User: The target is a bacterial HicB-like antitoxin domain protein: MKKEQFTVYIEQDEDGMFIGSIPAVPSCHAEGKTQVEMLKNLDEVLELCLRNVNKKEIMKTKFIGIQNLEFSHA
The starting antibody Fv, numbered sequentially along each chain, is: VH: EVQLVQSGAEVKKPGSSVKVSCKASGYIDSYSRMHWVRQAPGQGLEWIGEIRLKSRRTNYNQKFKDRATLTVDKSTSTAYMELSSLRSEDTAVYYCARREVGDFSLTRLDIWGQGTLVTVSS VL: DIQMTQSPSSVSASVGDRVTITCKASQGIGVYRAWYQQKPGKSPKLLIYAAVYLQSGVPSRFSDSGSGTDFTLTISSLQPEDFATYFCQQYLSGPFTFGGGTKVEIK

Computed backbone of the complex, before any changes:
Amino acid sequence: MKKEQFTVYIEQDEDGMFIGSIPAVPSCHAEGKTQVEMLKNLDEVLELCLRNVNKKEIMKTKFIGIQNLEFSHA
Amino acid sequence: EVQLVQSGAEVKKPGSSVKVSCKASGYIDSYSRMHWVRQAPGQGLEWIGEIRLKSRRTNYNQKFKDRATLTVDKSTSTAYMELSSLRSEDTAVYYCARREVGDFSLTRLDIWGQGTLVTVSS
Amino acid sequence: DIQMTQSPSSVSASVGDRVTITCKASQGIGVYRAWYQQKPGKSPKLLIYAAVYLQSGVPSRFSDSGSGTDFTLTISSLQPEDFATYFCQQYLSGPFTFGGGTKVEIK
């Protein structure tokens, strides 16, 4: 009935595999050969992860945005 | 129905090297990774590292980083693990194991080779 | 490194018994855990992955329960073919680590 939304951080590794993670949910990530496959797998993982977390704690934070921070080494 | 067949047992002297082969019989997806795990007699399992079959990038357990080398030969469908500067503590059964592709579990070792006993004795 | 502490080191049980094997991770690993069965002279065999899924061909008497730091393999009704050593594994992050093993002996 009520649908909650989670932000997914999506990467593609050197083999071309898509990797998705959900920063708001501890240890929640999945992979797939396509973004669609990865998101399907991540949906299954998310459901499993949410059985074992405090939803109040997860809902304390609000997604605002993404920024790039440049860091230089000497 | 993929099988991983490893090379035969080896007896080595301390300070030498060993190279264990792991040949795949059947199709292995290029997105797969080959893992190497060892088991000393009467002991538990210890992860050595993994190699990506497509890019050949390796990721090693820091304990083995300076002594272990993982490679693959696509023309023969064979993965190799070489361990140098052998010590008696390296006496173990060495396994190759495949990581299944496209699974949310990321590192599921679903197919294992039969194991290769490497004995290091002085 | 994530350390996996497994207990007990061995258990003696009879056919039909319920057997539990406990594994503790040094930090939360979520559902990124697996269980393996190993018989003498054989390579490990995957039983359970992602905390929930039975590998193909594994009977339903095997199950995982618990949290990402403290979890248990249960064999609900021990069978003669279940005499083996069992290992937990985490695969959340490298190096991937295994528990020390639990030998299940038939009484």
What does the site look like?

Reply: Heavy R52, K54, S55 and R57 meet an acidic target patch, D13, E14 and D15. Heavy F104 and light V31 lie against a helix carrying N41, E44, V45 and L48, while light Y32 meets target S27 and H29. All structures and binding effects here are computed estimates that only experiments could confirm.

User: What do heavy G102Y and light L92I do?

Reply: Computed binding goes down. Originally, the heavy G102 backbone hydrogen-bonds to target N41, and light L92 rests on target S27. The mutant cannot be placed reliably, so the cause is unclear.

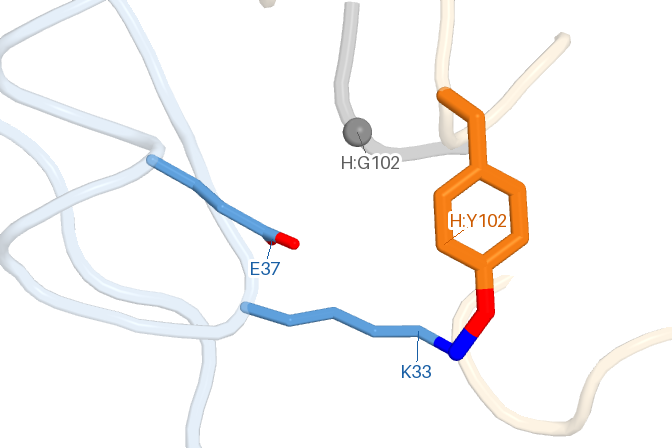
Heavy G102Y near target K33 and E37, with old side chains gray, new ones orange and target residues blue. Dashes in these pictures mark polar contacts in a single prediction; a bond that most other predictions lack is treated as absent in the text.

User: What about heavy S55W and R99K with light I29F?

Reply: This scores far below the start, with no dependable pose. Heavy S55 normally hydrogen-bonds to target E14 and D15, and heavy R99 pairs with target E31; light I29 has no stable contact. Tryptophan may be too bulky for the serine's place.

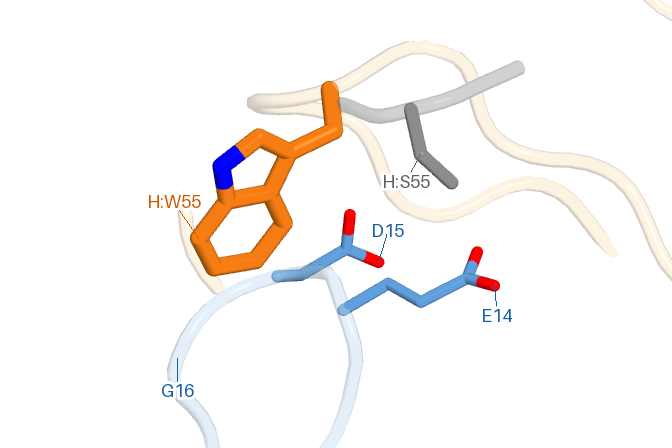
Heavy S55W beside target E14, D15 and G16.

User: And heavy G102P and F104V with light Y53K?

Reply: Computed binding is about level, so the start remains the running best. Light K53 gains a salt bridge to target E44, but heavy P102 and V104 only graze the helix, giving up a backbone hydrogen bond and aromatic packing. Gains and losses may cancel.

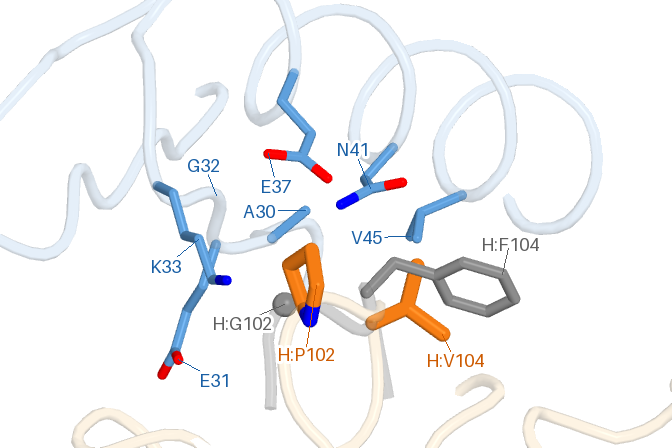
Heavy F104V and G102P near target G32, E37, N41 and V45.

User: How do heavy Y31R and R52D with light L92H fare?

Reply: They are expected to hurt badly, and the pose is uncertain. Heavy R52D puts a negative charge where arginine pairs with target D13 and D15, plausibly causing repulsion. Heavy Y31, which covers target M17, and light L92 also change, so the blame may be shared.

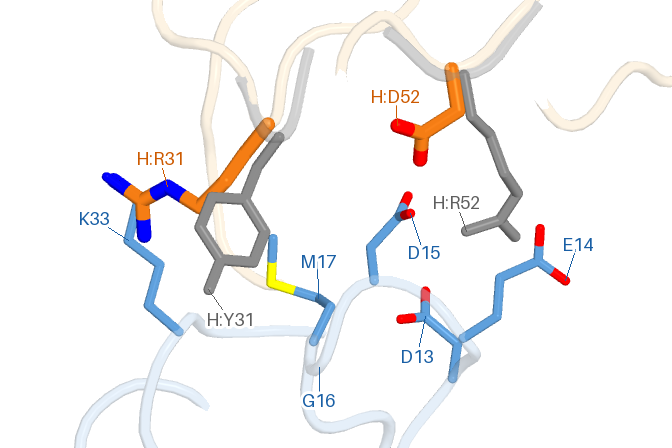
Heavy Y31R and R52D overlaid on the earlier pose, near target D13, D15, M17 and K33.

User: What happens with heavy K54V and R57I?

Reply: Computed binding goes down sharply, leaving no trustworthy pose. Heavy K54 ordinarily hydrogen-bonds to the target D15 backbone, and heavy R57 forms a salt bridge with target E14. Hydrophobic replacements probably suit this acidic loop poorly.

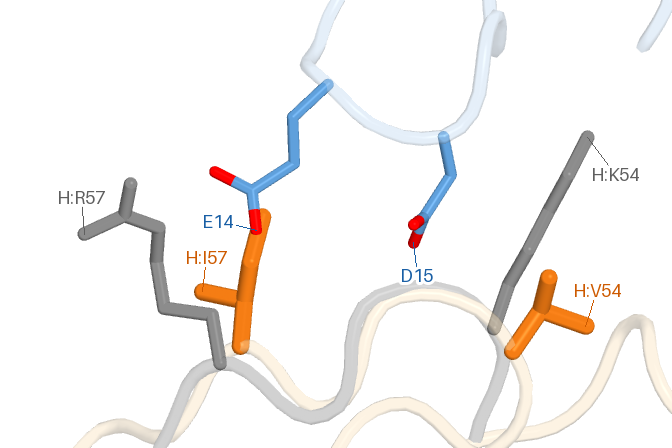
Heavy R57I and K54V overlaid on the earlier pose, beside target E14 and D15.

User: And heavy K54N and G102N with light V31L?

Reply: The mutant scores far below the start. The original residues touch target D15, N41 and L48, respectively. With no reliable new structure, their effects cannot be separated.

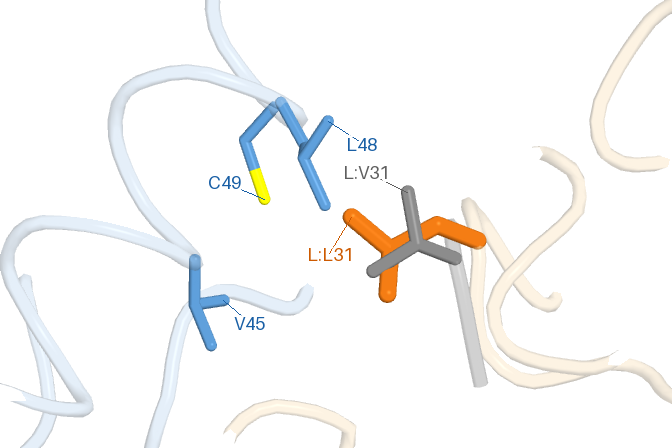
Light V31L near target V45, L48 and C49.

User: What about light V31I and Y32W?

Reply: Computed binding goes up, making this the running best. Light I31 keeps valine's contact with target L48. Light W32 hydrogen-bonds to the backbone of target S27 instead of H29, still lies against H29, and reaches V45. The larger ring may cover this surface better, though isoleucine could contribute.

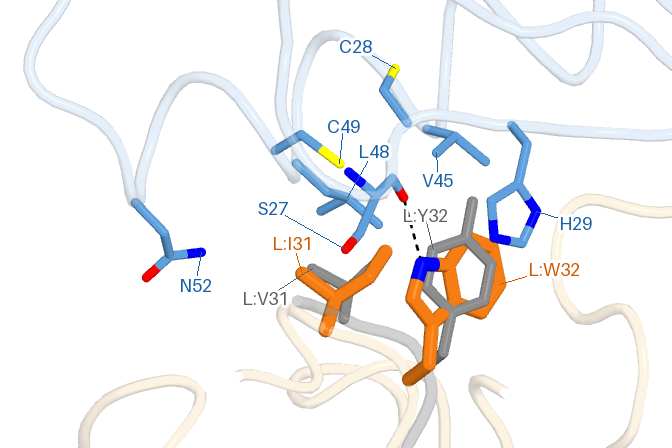
Light Y32W and V31I near target S27, H29, V45 and L48.

User: What does adding heavy D103G with light Y53K and G94L do?

Reply: It is expected to help, and all three carry forward. Heavy D103 only brushes target N41, whereas glycine's backbone hydrogen-bonds to it, perhaps through added flexibility. Light K53 replaces tyrosine's hydrogen bond to target E44 and packing on L48 with a salt bridge to E44. Light position 94 makes no lasting contact either way.

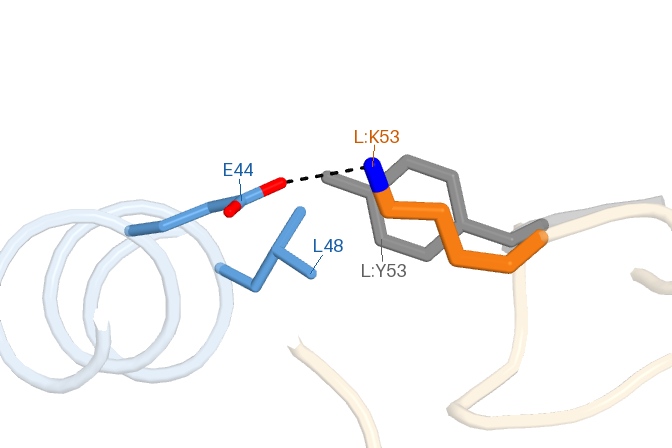
Light Y53K beside target E44 and L48.

User: How about heavy E100P and light G30Y?

Reply: Computed binding is essentially unchanged, so the pair is not kept. Neither original residue holds the target steadily. Light Y30 now rests on target P26 and S27, and heavy P100 skims target E31, without evident net benefit.

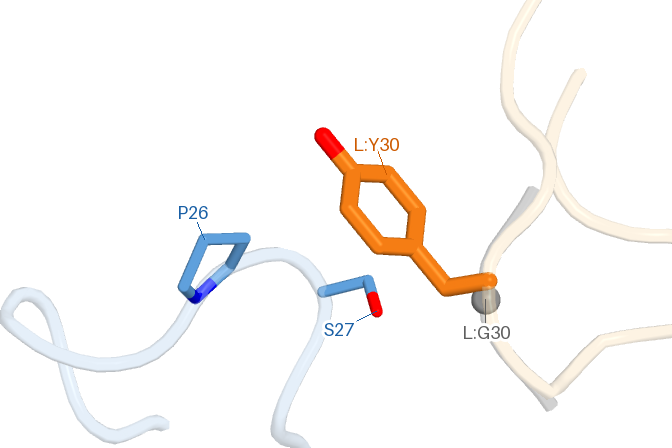
Light G30Y beside target P26 and S27.

User: And heavy Y31F with light I31Y and W32Y?

Reply: This scores far below the running best. Heavy F31 retains tyrosine's packing partners. The light tyrosines add hydrogen bonds but lose packing on target C49 and V45. That hydrophobic contact may matter more, although the contacts do not fully explain so large a drop.

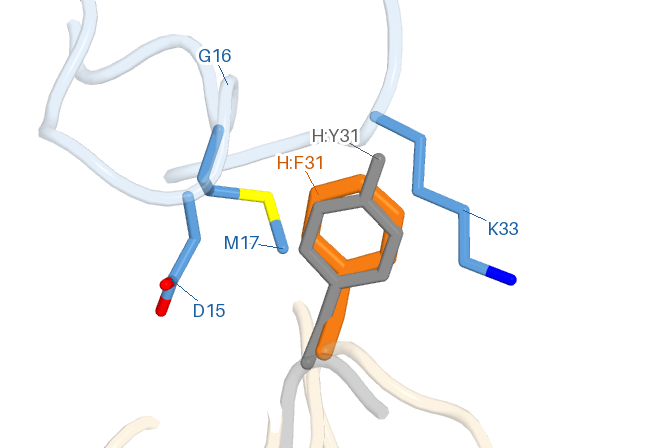
Heavy Y31F near target D15, M17 and K33.

User: What do heavy R56G and T107P with light G30Y give?

Reply: The mutant scores above the running best and replaces it. Light Y30 again covers target P26 and S27. Neither heavy position has a steady target contact before or after, yet heavy R33 gains a salt bridge to target E31, and heavy F104 moves from target E44 to E37 and K40. The heavy mutations may reshape their loops.

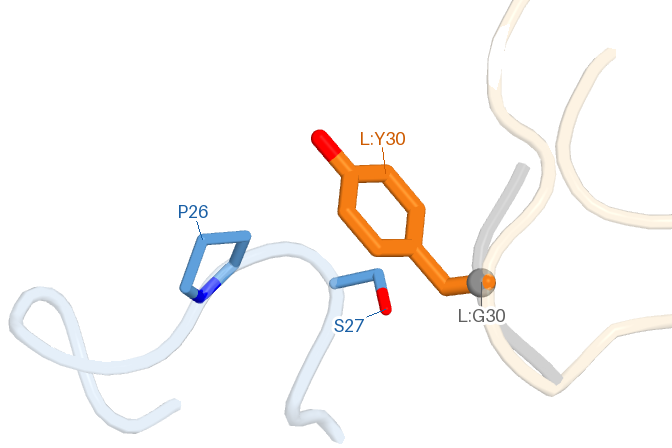
Light G30Y with target P26 and S27.

User: What about heavy R33S and G102Q with light W32Q?

Reply: Computed binding falls steeply, and no convincing pose emerges. The mutations remove the arginine paired with target E31 and the ring against H29 and V45, both plausible costs. Heavy G102 has only glancing contacts beforehand.

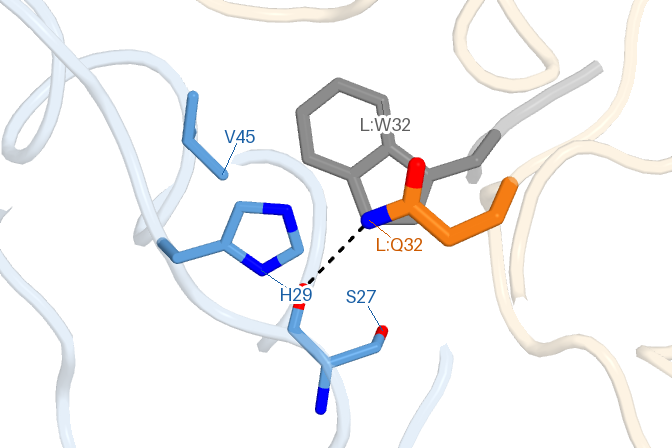
Light W32Q near target S27, H29 and V45.

User: And heavy S55H and F104N with light W32T?

Reply: These are expected to hurt greatly, and the mutant's placement is unresolved. It lacks the serine that bonds to target D15 and the rings against target E37, K40, H29 and V45. Smaller polar residues probably cannot replace that aromatic packing.

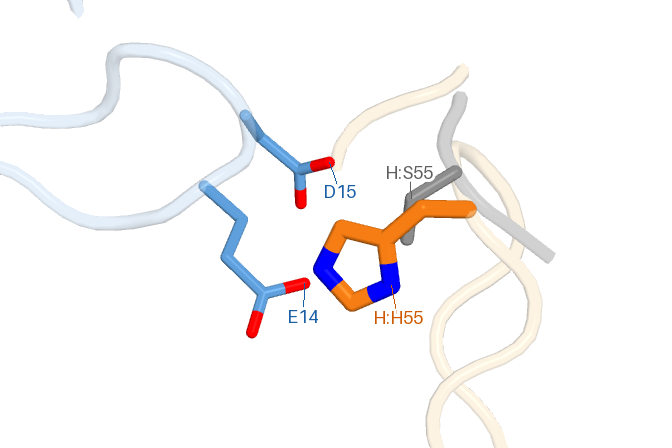
Heavy S55H beside target E14 and D15.

User: What happens with heavy G103D and P107T with light W32Y?

Reply: These reversions score far below the running best. Heavy D103 loses glycine's backbone hydrogen bonds to target E37 and N41, neighboring heavy F104 and S105 lose helix contacts, and light Y32 no longer reaches target V45. This suggests the helix contacts matter collectively.

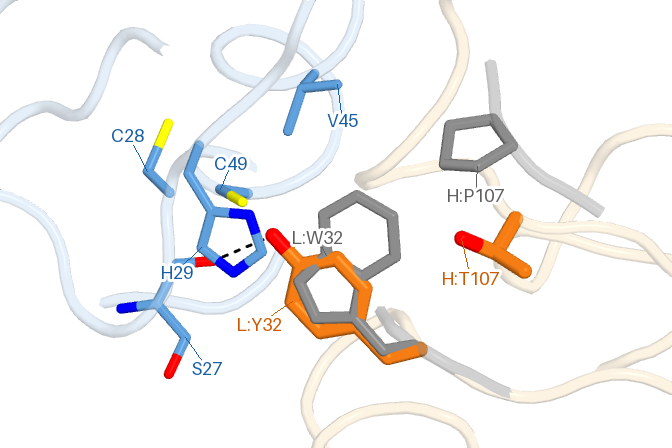
Light W32Y and heavy P107T with target S27, H29 and V45.

User: How do heavy F104S with light V52G and K53Y fare?

Reply: Computed binding goes down. Heavy S104 gives up packing on target E37 and K40, and its neighbors lose backbone bonds to target N41, so phenylalanine may brace the loop. Light G52 loses a faint contact with target L48, while light Y53 trades the target E44 salt bridge for a hydrogen bond and packing.

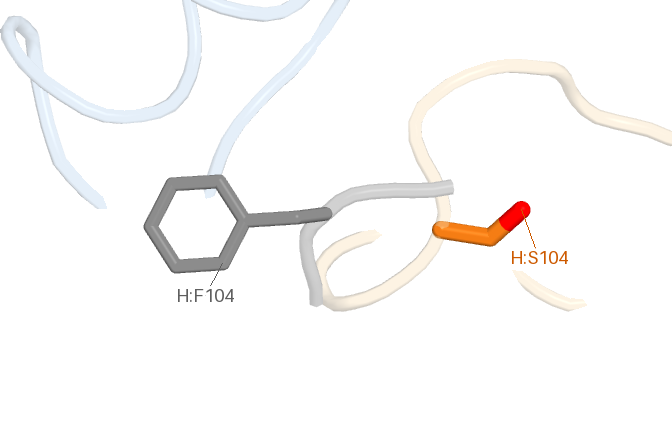
Heavy F104S, with the old binder overlaid on the new pose and no target residue near enough to draw.

User: And heavy Y31R and L106G with light L92V?

Reply: The combination is expected to hurt. Heavy R31 keeps tyrosine's packing partners, and light V92 still just grazes target S27. Heavy G106 loses leucine's packing on target N41, E44 and V45, a likely cost alongside the lost heavy R33 salt bridge.

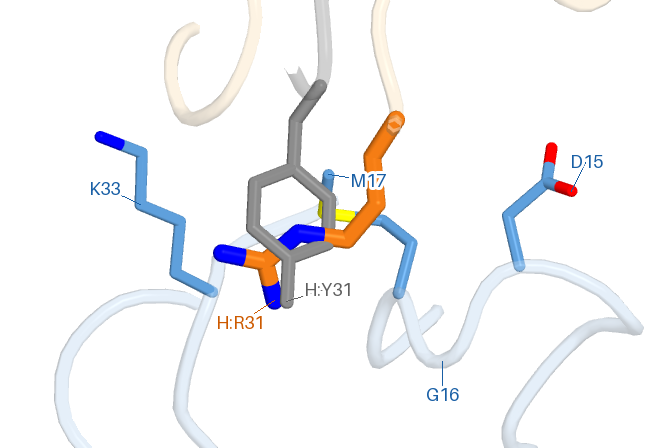
Heavy Y31R near target D15, M17 and K33.

User: Which design is best overall?

Reply: The one carrying heavy R56G, D103G and T107P with light G30Y, V31I, Y32W, Y53K and G94L. Its computed binding is far above the start's, with moderate confidence in the interface.

Its sequence is: VH: EVQLVQSGAEVKKPGSSVKVSCKASGYIDSYSRMHWVRQAPGQGLEWIGEIRLKSGRTNYNQKFKDRATLTVDKSTSTAYMELSSLRSEDTAVYYCARREVGGFSLPRLDIWGQGTLVTVSS VL: DIQMTQSPSSVSASVGDRVTITCKASQGIYIWRAWYQQKPGKSPKLLIYAAVKLQSGVPSRFSDSGSGTDFTLTISSLQPEDFATYFCQQYLSLPFTFGGGTKVEIK

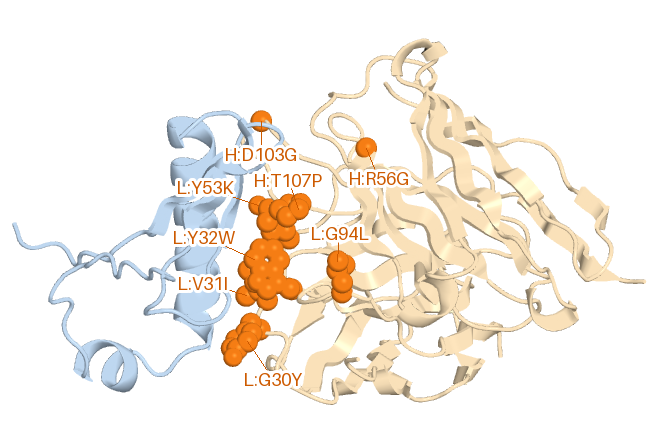
The final complex, with the target pale blue, the binder pale orange and side chains that differ from the start as orange spheres.

User: What does this target want from a binder?

Reply: The predictions favor positive side chains facing its acids: heavy R52, K54 and R57 at target D13 to D15, heavy R33 and R99 at target E31, and light K53 at target E44. Small, polar heavy S55 fits beside the acidic patch, while heavy D29 and Y31 meet target K33.

Along the target helix, they favor glycine at heavy 103 for backbone hydrogen bonding, and substantial hydrophobic side chains at heavy F104, heavy L106 and light I31. Light W32 spans target S27, H29 and V45, and every mutant replacing it scores far lower.

They argue against removing the positive charges at the acidic patch, enlarging heavy S55, or shrinking the residues covering the helix. Because the mutations come in groups, each single-position preference remains an inference.